# Minibinder replacements against a Microscilla GNAT-family acetyltransferase

Target, a GNAT-family acetyltransferase from Microscilla: MIKITNNLILHEIGISDNPTLLRLMHHVYPQAYQHLWKDQGTHYINTIYGLENFQQELQDPDSLYCFVVYDETIVGILRLLDNASLVDLPNEPATKLHRIYIDNNVRGKGIGKALIDWTTQRAAKQGHTIVWLEAMDTQEVAIGFYEKQGFSISGKGRLELDLLYPHLRGMYRMWKHAIKII

Starting binder: MRFGSRRGRYNFSKKWLLGFAADVLEFLDNIIAEFPGDERLRELRRRAEAIRQRLERSPGNDEEEIEEFWDAVDAIDAEVWAALAAAQARRRR

Co-folded model of the target and the binder:
């Protein structure tokens, strides 16, 4: 268990948490992303957060995968990948902010900023010089939030999944310094 | 890795820990339905239920006792993962 603030902790996800994880993601993910998908994201959520893929992800020694707990309520997830190189900056030791999903009902409480600040400090302690993420290129609110946290766009990619509407498959790669460069 | 660092002092409630125990039991019920003849999974379910019942009887106001219950449920979660992997391996060729 990792304390971020007095009200905000990270709880590492175990195998028995799979039903809760799946229900949580069926509640949280569609709030921002259902419009991207022909099926409102149902198949994607079941595939990514279903037991088979979850077992594989739990075996990854470079993965930190947590529930985000705010005021003793599970409100989202955070997943970090250590040693996950950014293709745009391949010589930089890097942490990937792979998943950050927070329930809308606790937005505006500084949770996202606190998680990114903590992630940045953790990356620096591990000797990583950058933190990076992928954002769907139509998610203007999320992109604006990341820019406010010091991220910059470094490149473009595509998520080529059949159930995504073809014009909504674009992604940005975004990154920030984990270590001050002065 | 799901086994983390040693737990420090936390303001976790008995309610939250009962929720964790309930999640373990729900998961075990799901995988027991998938592997109904597996005796290890059934034993783990009996142990998790016994811990939940003891926790329900606890007043929930002793941090050391709450940490002990937490460690007990977390240990079952680790054993559930190993037991599930073994059951899946026996089914595969």

All structures and binding outcomes here come from computational prediction, and none has been measured in an experiment.

## The first helix, facing target residues 15 to 23

Under Phe27→Leu, the predicted affinity of this binder moves downward. Phe27, in the binder's first helix, lies against the target's Ile15, Ser16, Asn18, Pro19 and Leu51. Leucine keeps all of these but Asn18, and the binder shifts, gaining a salt bridge from its Asp23 to target Arg23 and a contact from its Leu84 to target Gln55. A broad, flat ring probably covers this patch better than a smaller branched chain. Phe27 stays.

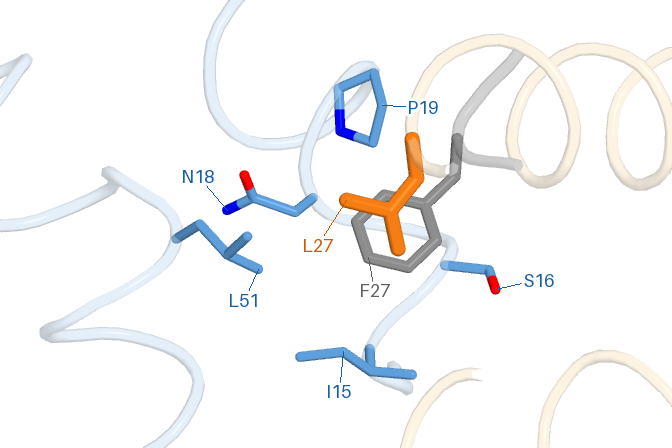
Phe27→Leu beside target Ile15, Ser16, Asn18, Pro19 and Leu51, with the old side chain gray, the new one orange and target residues blue. Here and below, any dashes link polar atoms that lie close in one sampled model; the description keeps to bonds found in a majority of the models.

Adding Asp23→Ser to the binder should make binding tighter. In the first helix, Asp23 hydrogen-bonds to target Thr20 but sits close to another negative charge, target Asp17. Serine keeps the hydrogen bond and carries no charge, so relief of that repulsion is the likely benefit. This candidate becomes the baseline.

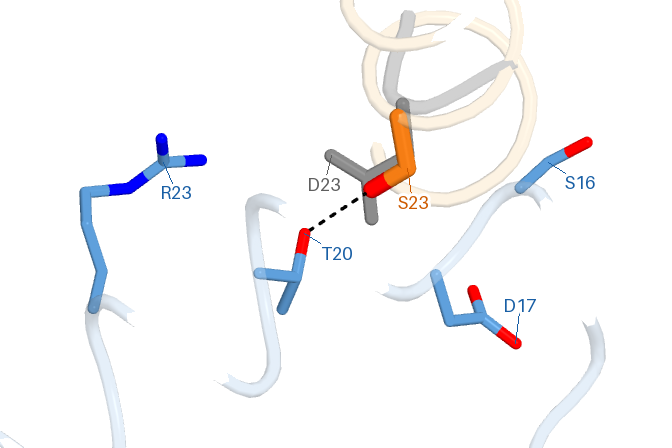
Asp23→Ser with target Ser16, Asp17, Thr20 and Arg23.

## The N-terminal loop

The predicted grip of the Arg9→Val variant on the target loosens. Arg9, in the loop before the binder's first helix, only grazes target Met1, and valine just grazes target Lys3 instead. Such faint contacts do not explain the loss. The baseline keeps Arg9.

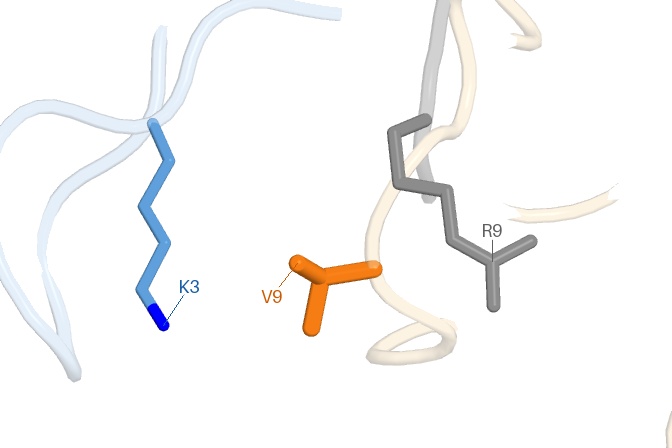
Arg9→Val near target Lys3, with the old binder laid onto the new pose.

## Side chains around target Ile15 and Leu51

Under Phe27→Glu, the computed affinity falls steeply. The model can no longer place the binder with confidence, so there are no new contacts to read. The phenylalanine ring covers a largely nonpolar patch that includes target Ile15, Pro19 and Leu51, where a carboxylate would presumably shed water without finding a charged partner. The replacement is dropped.

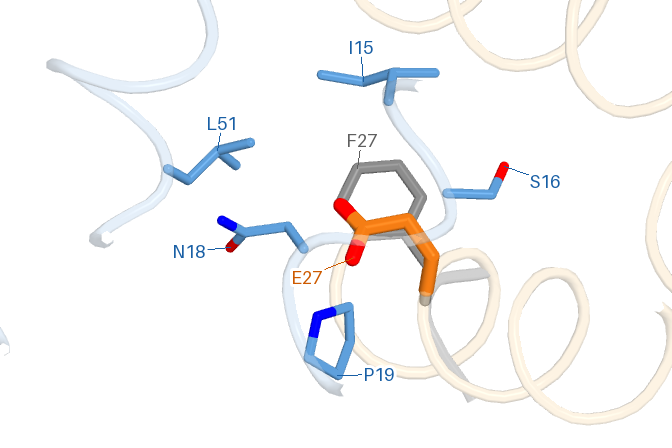
Phe27→Glu laid onto the earlier pose, among target Ile15, Ser16, Asn18, Pro19 and Leu51.

Adding Val80→Ala should make binding much weaker. Val80, in the binder's third helix, only brushes target Ile15 and Ser16, yet the alanine candidate has no reliable docked position. The loss is larger than those contacts suggest. Valine may fill space at the interface or support the binder's own helices, and it stays.

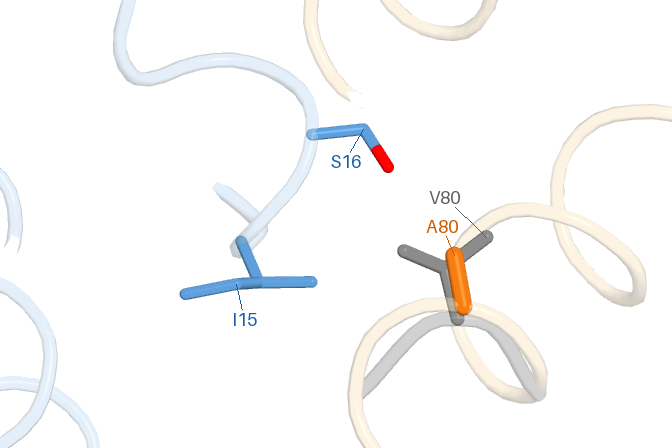
Val80→Ala laid onto the earlier pose, next to target Ile15 and Ser16.

The modelled grip of the Ile31→Val variant neither tightens nor loosens appreciably. Neither side chain makes a lasting contact with the target from this spot in the first helix, which fits with one methyl group mattering little. The baseline keeps Ile31.

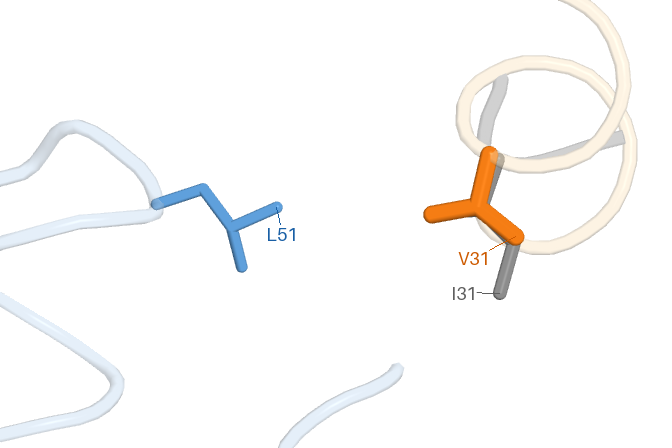
Ile31→Val with target Leu51.

## The binder's N-terminus

Under Phe3→Trp, the predicted affinity hardly moves. This binder loop position does not engage the target steadily with either ring, so the extra aromatic surface appears to go unused. Phe3 is retained.

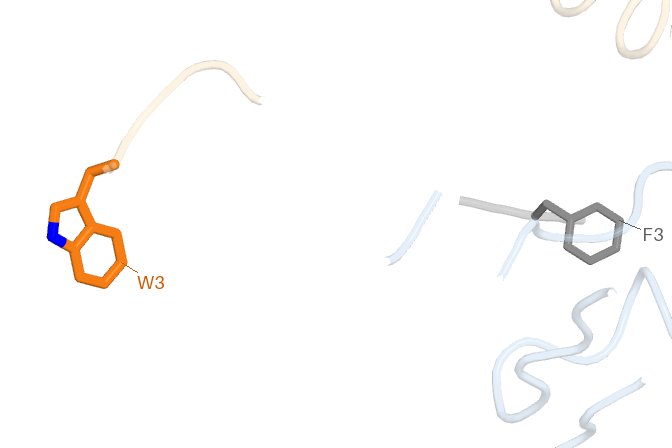
Phe3→Trp, with the old binder laid onto the new pose and no target residue near enough to draw.

## Positions facing target Ser16, Arg23 and Gln55

Adding Val24→Arg and Gln88→Asn together should make binding weaker. In the first helix, arginine keeps valine's contact with target Ser16 and adds a salt bridge to target Asp17. The binder's Phe20 also gains target His11, and its Asp77 gains a hydrogen bond to the backbone of target Ile15.

In the third helix, however, Gln88's hydrogen bond to target Gln55 dwindles to a faint touch with the shorter asparagine. That loss may outweigh the gains, or arginine may itself fit poorly; the pair cannot tell us which. Neither replacement is kept.

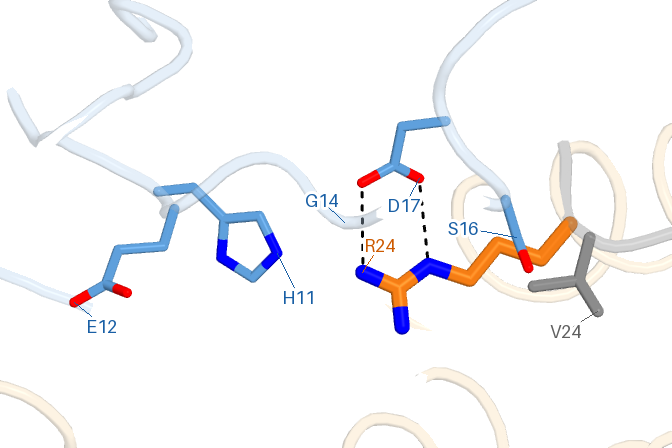
Val24→Arg with target His11, Glu12, Gly14, Ser16 and Asp17.

The predicted grip of the variant with Glu26→Phe and Asp77→Met loosens sharply, and no dependable complex emerges. In the baseline, Glu26 of the first helix rests on target Pro19 and forms a salt bridge with target Arg23. Asp77 of the third helix hydrogen-bonds to target Ser16, including its backbone. Nonpolar side chains cannot reproduce these polar bonds, though either replacement alone could be responsible. Both are discarded.

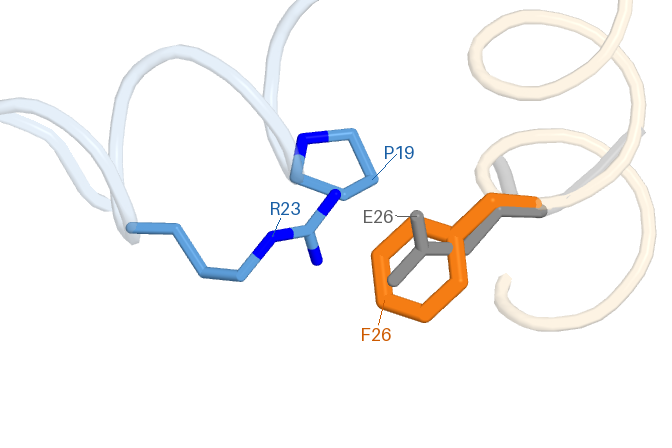
Glu26→Phe laid onto the earlier pose, beside target Pro19 and Arg23.

Under Ser5→Arg and Val24→Gln, the computed affinity moves upward. Binder loop position 5 only skims target Glu12 before and after, and glutamine sits against target Ser16 as valine does. The new contacts appear nearby: binder Phe20 settles on target His11 and Asp17, and binder Ser23 hydrogen-bonds to the backbone of target Ser16.

The first helix may therefore be seated better, and arginine's charge could suit the acidic Glu12, but neither replacement can be credited separately. Both enter the baseline.

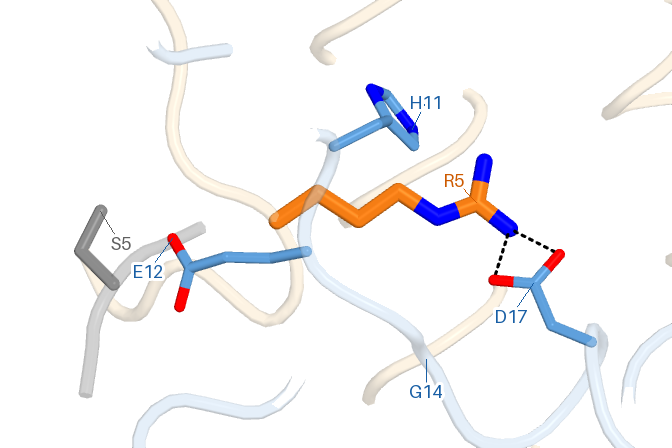
Ser5→Arg near target His11, Glu12, Gly14 and Asp17, with the old binder laid onto the new pose.

Adding Gln24→Phe should make binding weaker. The ring still meets target Ser16, but binder Phe20 loses target His11, and binder Ser23 loses its hydrogen bond to the Ser16 backbone. A rigid, bulky group against this small polar residue seems to unsettle its neighbors in the helix. Gln24 stays.

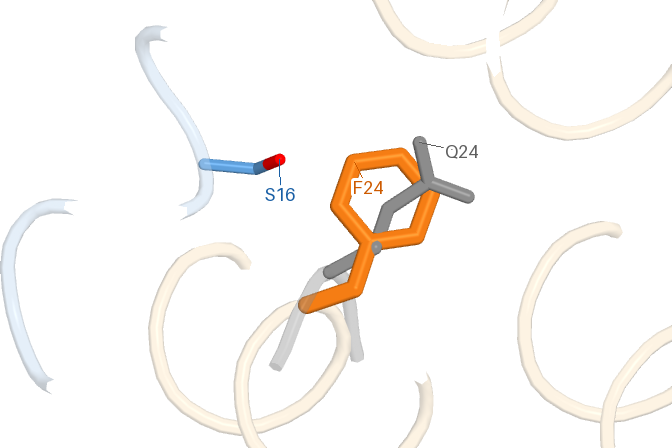
Gln24→Phe next to target Ser16.

## The third helix, facing target Leu58 and Gln59

The modelled grip of the Trp81→Phe variant on the target tightens. Both rings lie against target Ile15, Gln55, Leu58 and Gln59. With phenylalanine, binder Asp77 also reaches target Gly14 and binder Val80 packs properly against target Ile15, although binder Tyr10 loses target Met1. The smaller ring plausibly lets the third helix sit closer while covering the same residues. This candidate becomes the baseline.

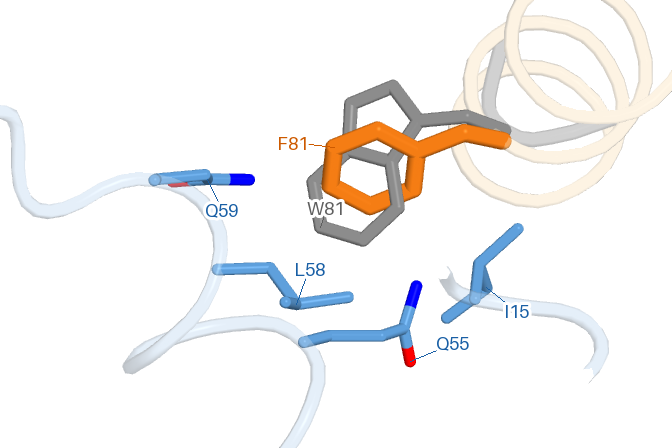
Trp81→Phe among target Ile15, Gln55, Leu58 and Gln59.

## The edge near the target's N-terminus

Under the binder replacements Met1→Arg and Phe12→Tyr, the predicted affinity stays about level. The binder's first residue has no persistent target contact in either form. Phe12, in the first helix, touches target Met1 and Ile9, while tyrosine keeps only Met1. This edge seems to tolerate an added hydroxyl, unless the two replacements offset each other. Neither is carried forward.

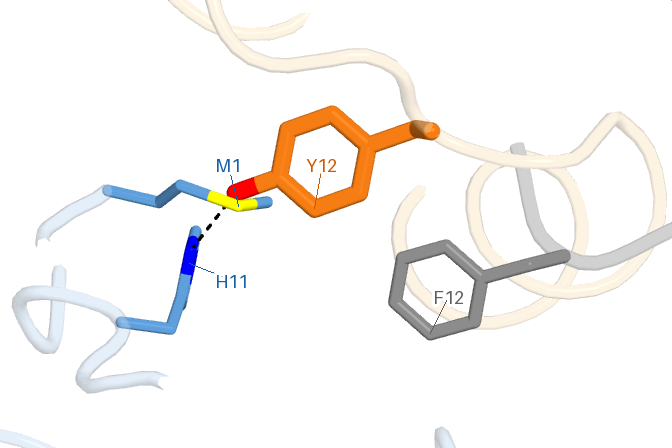
Phe12→Tyr with target Met1 and His11, the old binder laid onto the new pose.

## The patch around target Pro19

Adding Glu26→Arg and Phe27→Ala should make binding far weaker. The candidate lacks a trustworthy bound arrangement, so only the old contacts can guide the explanation. Arginine would put a positive charge where glutamate pairs with target Arg23, and alanine would uncover the patch from target Ile15 to Leu51. The earlier replacements of Phe27 suggest that losing the ring is costly by itself, while the share of the charge reversal is unknown. The baseline is unchanged.

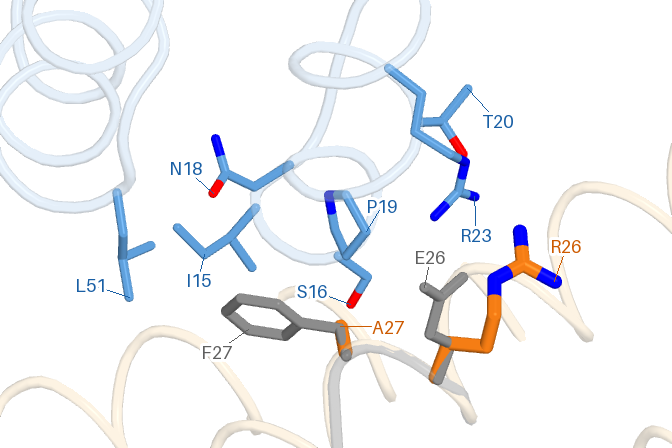
Phe27→Ala and Glu26→Arg laid onto the earlier pose, with target Ile15, Pro19, Arg23 and Leu51.

## The loop leading into the first helix

The computed grip of the Tyr10→His variant loosens greatly. Binder Tyr10 makes only glancing contact with target Glu72. Histidine holds no steady contact, and the binder adopts a different pose. So small a lost contact does not account for so large an effect. Tyr10 stays.

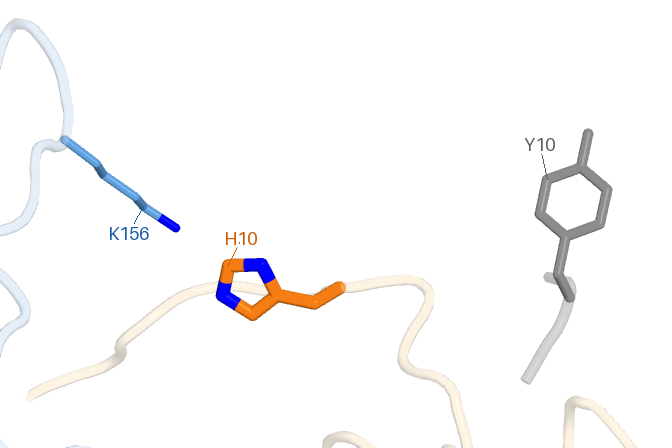
Tyr10→His with target Lys156, the old binder laid onto the new pose.

## What the target wants

The best design carries Ser5→Arg, Asp23→Ser, Val24→Gln and Trp81→Phe. It is predicted to bind far better than the starting binder, with a confidently modelled interface.

Its sequence: MRFGRRRGRYNFSKKWLLGFAASQLEFLDNIIAEFPGDERLRELRRRAEAIRQRLERSPGNDEEEIEEFWDAVDAIDAEVFAALAAAQARRRR

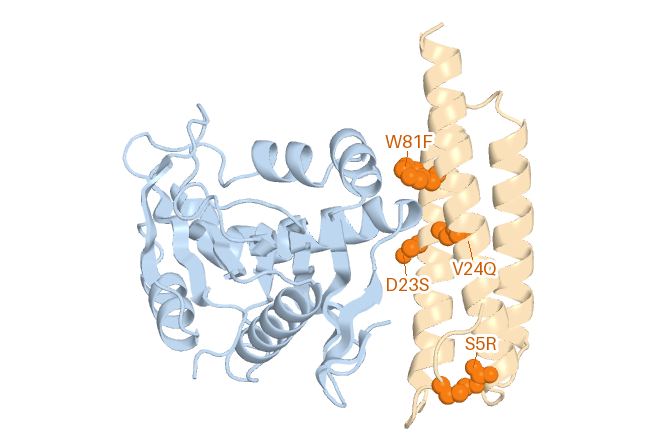
The whole final complex, with the target pale blue, the binder pale orange and the side chains that differ from the start shown as orange spheres.

The predictions favor a nonpolar center around target Ile15, built from the binder's first and third helices. Binder position 27 does best with phenylalanine, spanning target Ile15, Pro19 and Leu51. Position 81 prefers phenylalanine to tryptophan against target Leu58 and Gln59, and position 80 prefers valine to alanine. Binder Leu84 extends this surface toward target Leu51 and Gln55. Binder Phe12, Trp16, Phe20 and Trp70 cover the region around target Met1 and His11, although the last three are never varied.

Around that center, the predictions favor polar groups matched to their neighbors. Binder position 23 suits a small, neutral hydrogen bonder that reaches target Thr20 without repelling Asp17. At position 24, glutamine does better than phenylalanine against target Ser16. The best design also keeps Glu26 paired with target Arg23, Asp77 bonded to target Ser16 and the Ile15 backbone, and Gln88 bonded to target Gln55, but these three are only replaced in pairs, so their individual worth is uncertain.

The predictions argue against a smaller or charged side chain at binder position 27, an acid facing target Asp17, and extra ring bulk at 24 or 81. They also caution against treating lightly touching residues as free to change, since replacing Arg9, Tyr10 or Val80 lowers predicted binding despite their sparse contacts.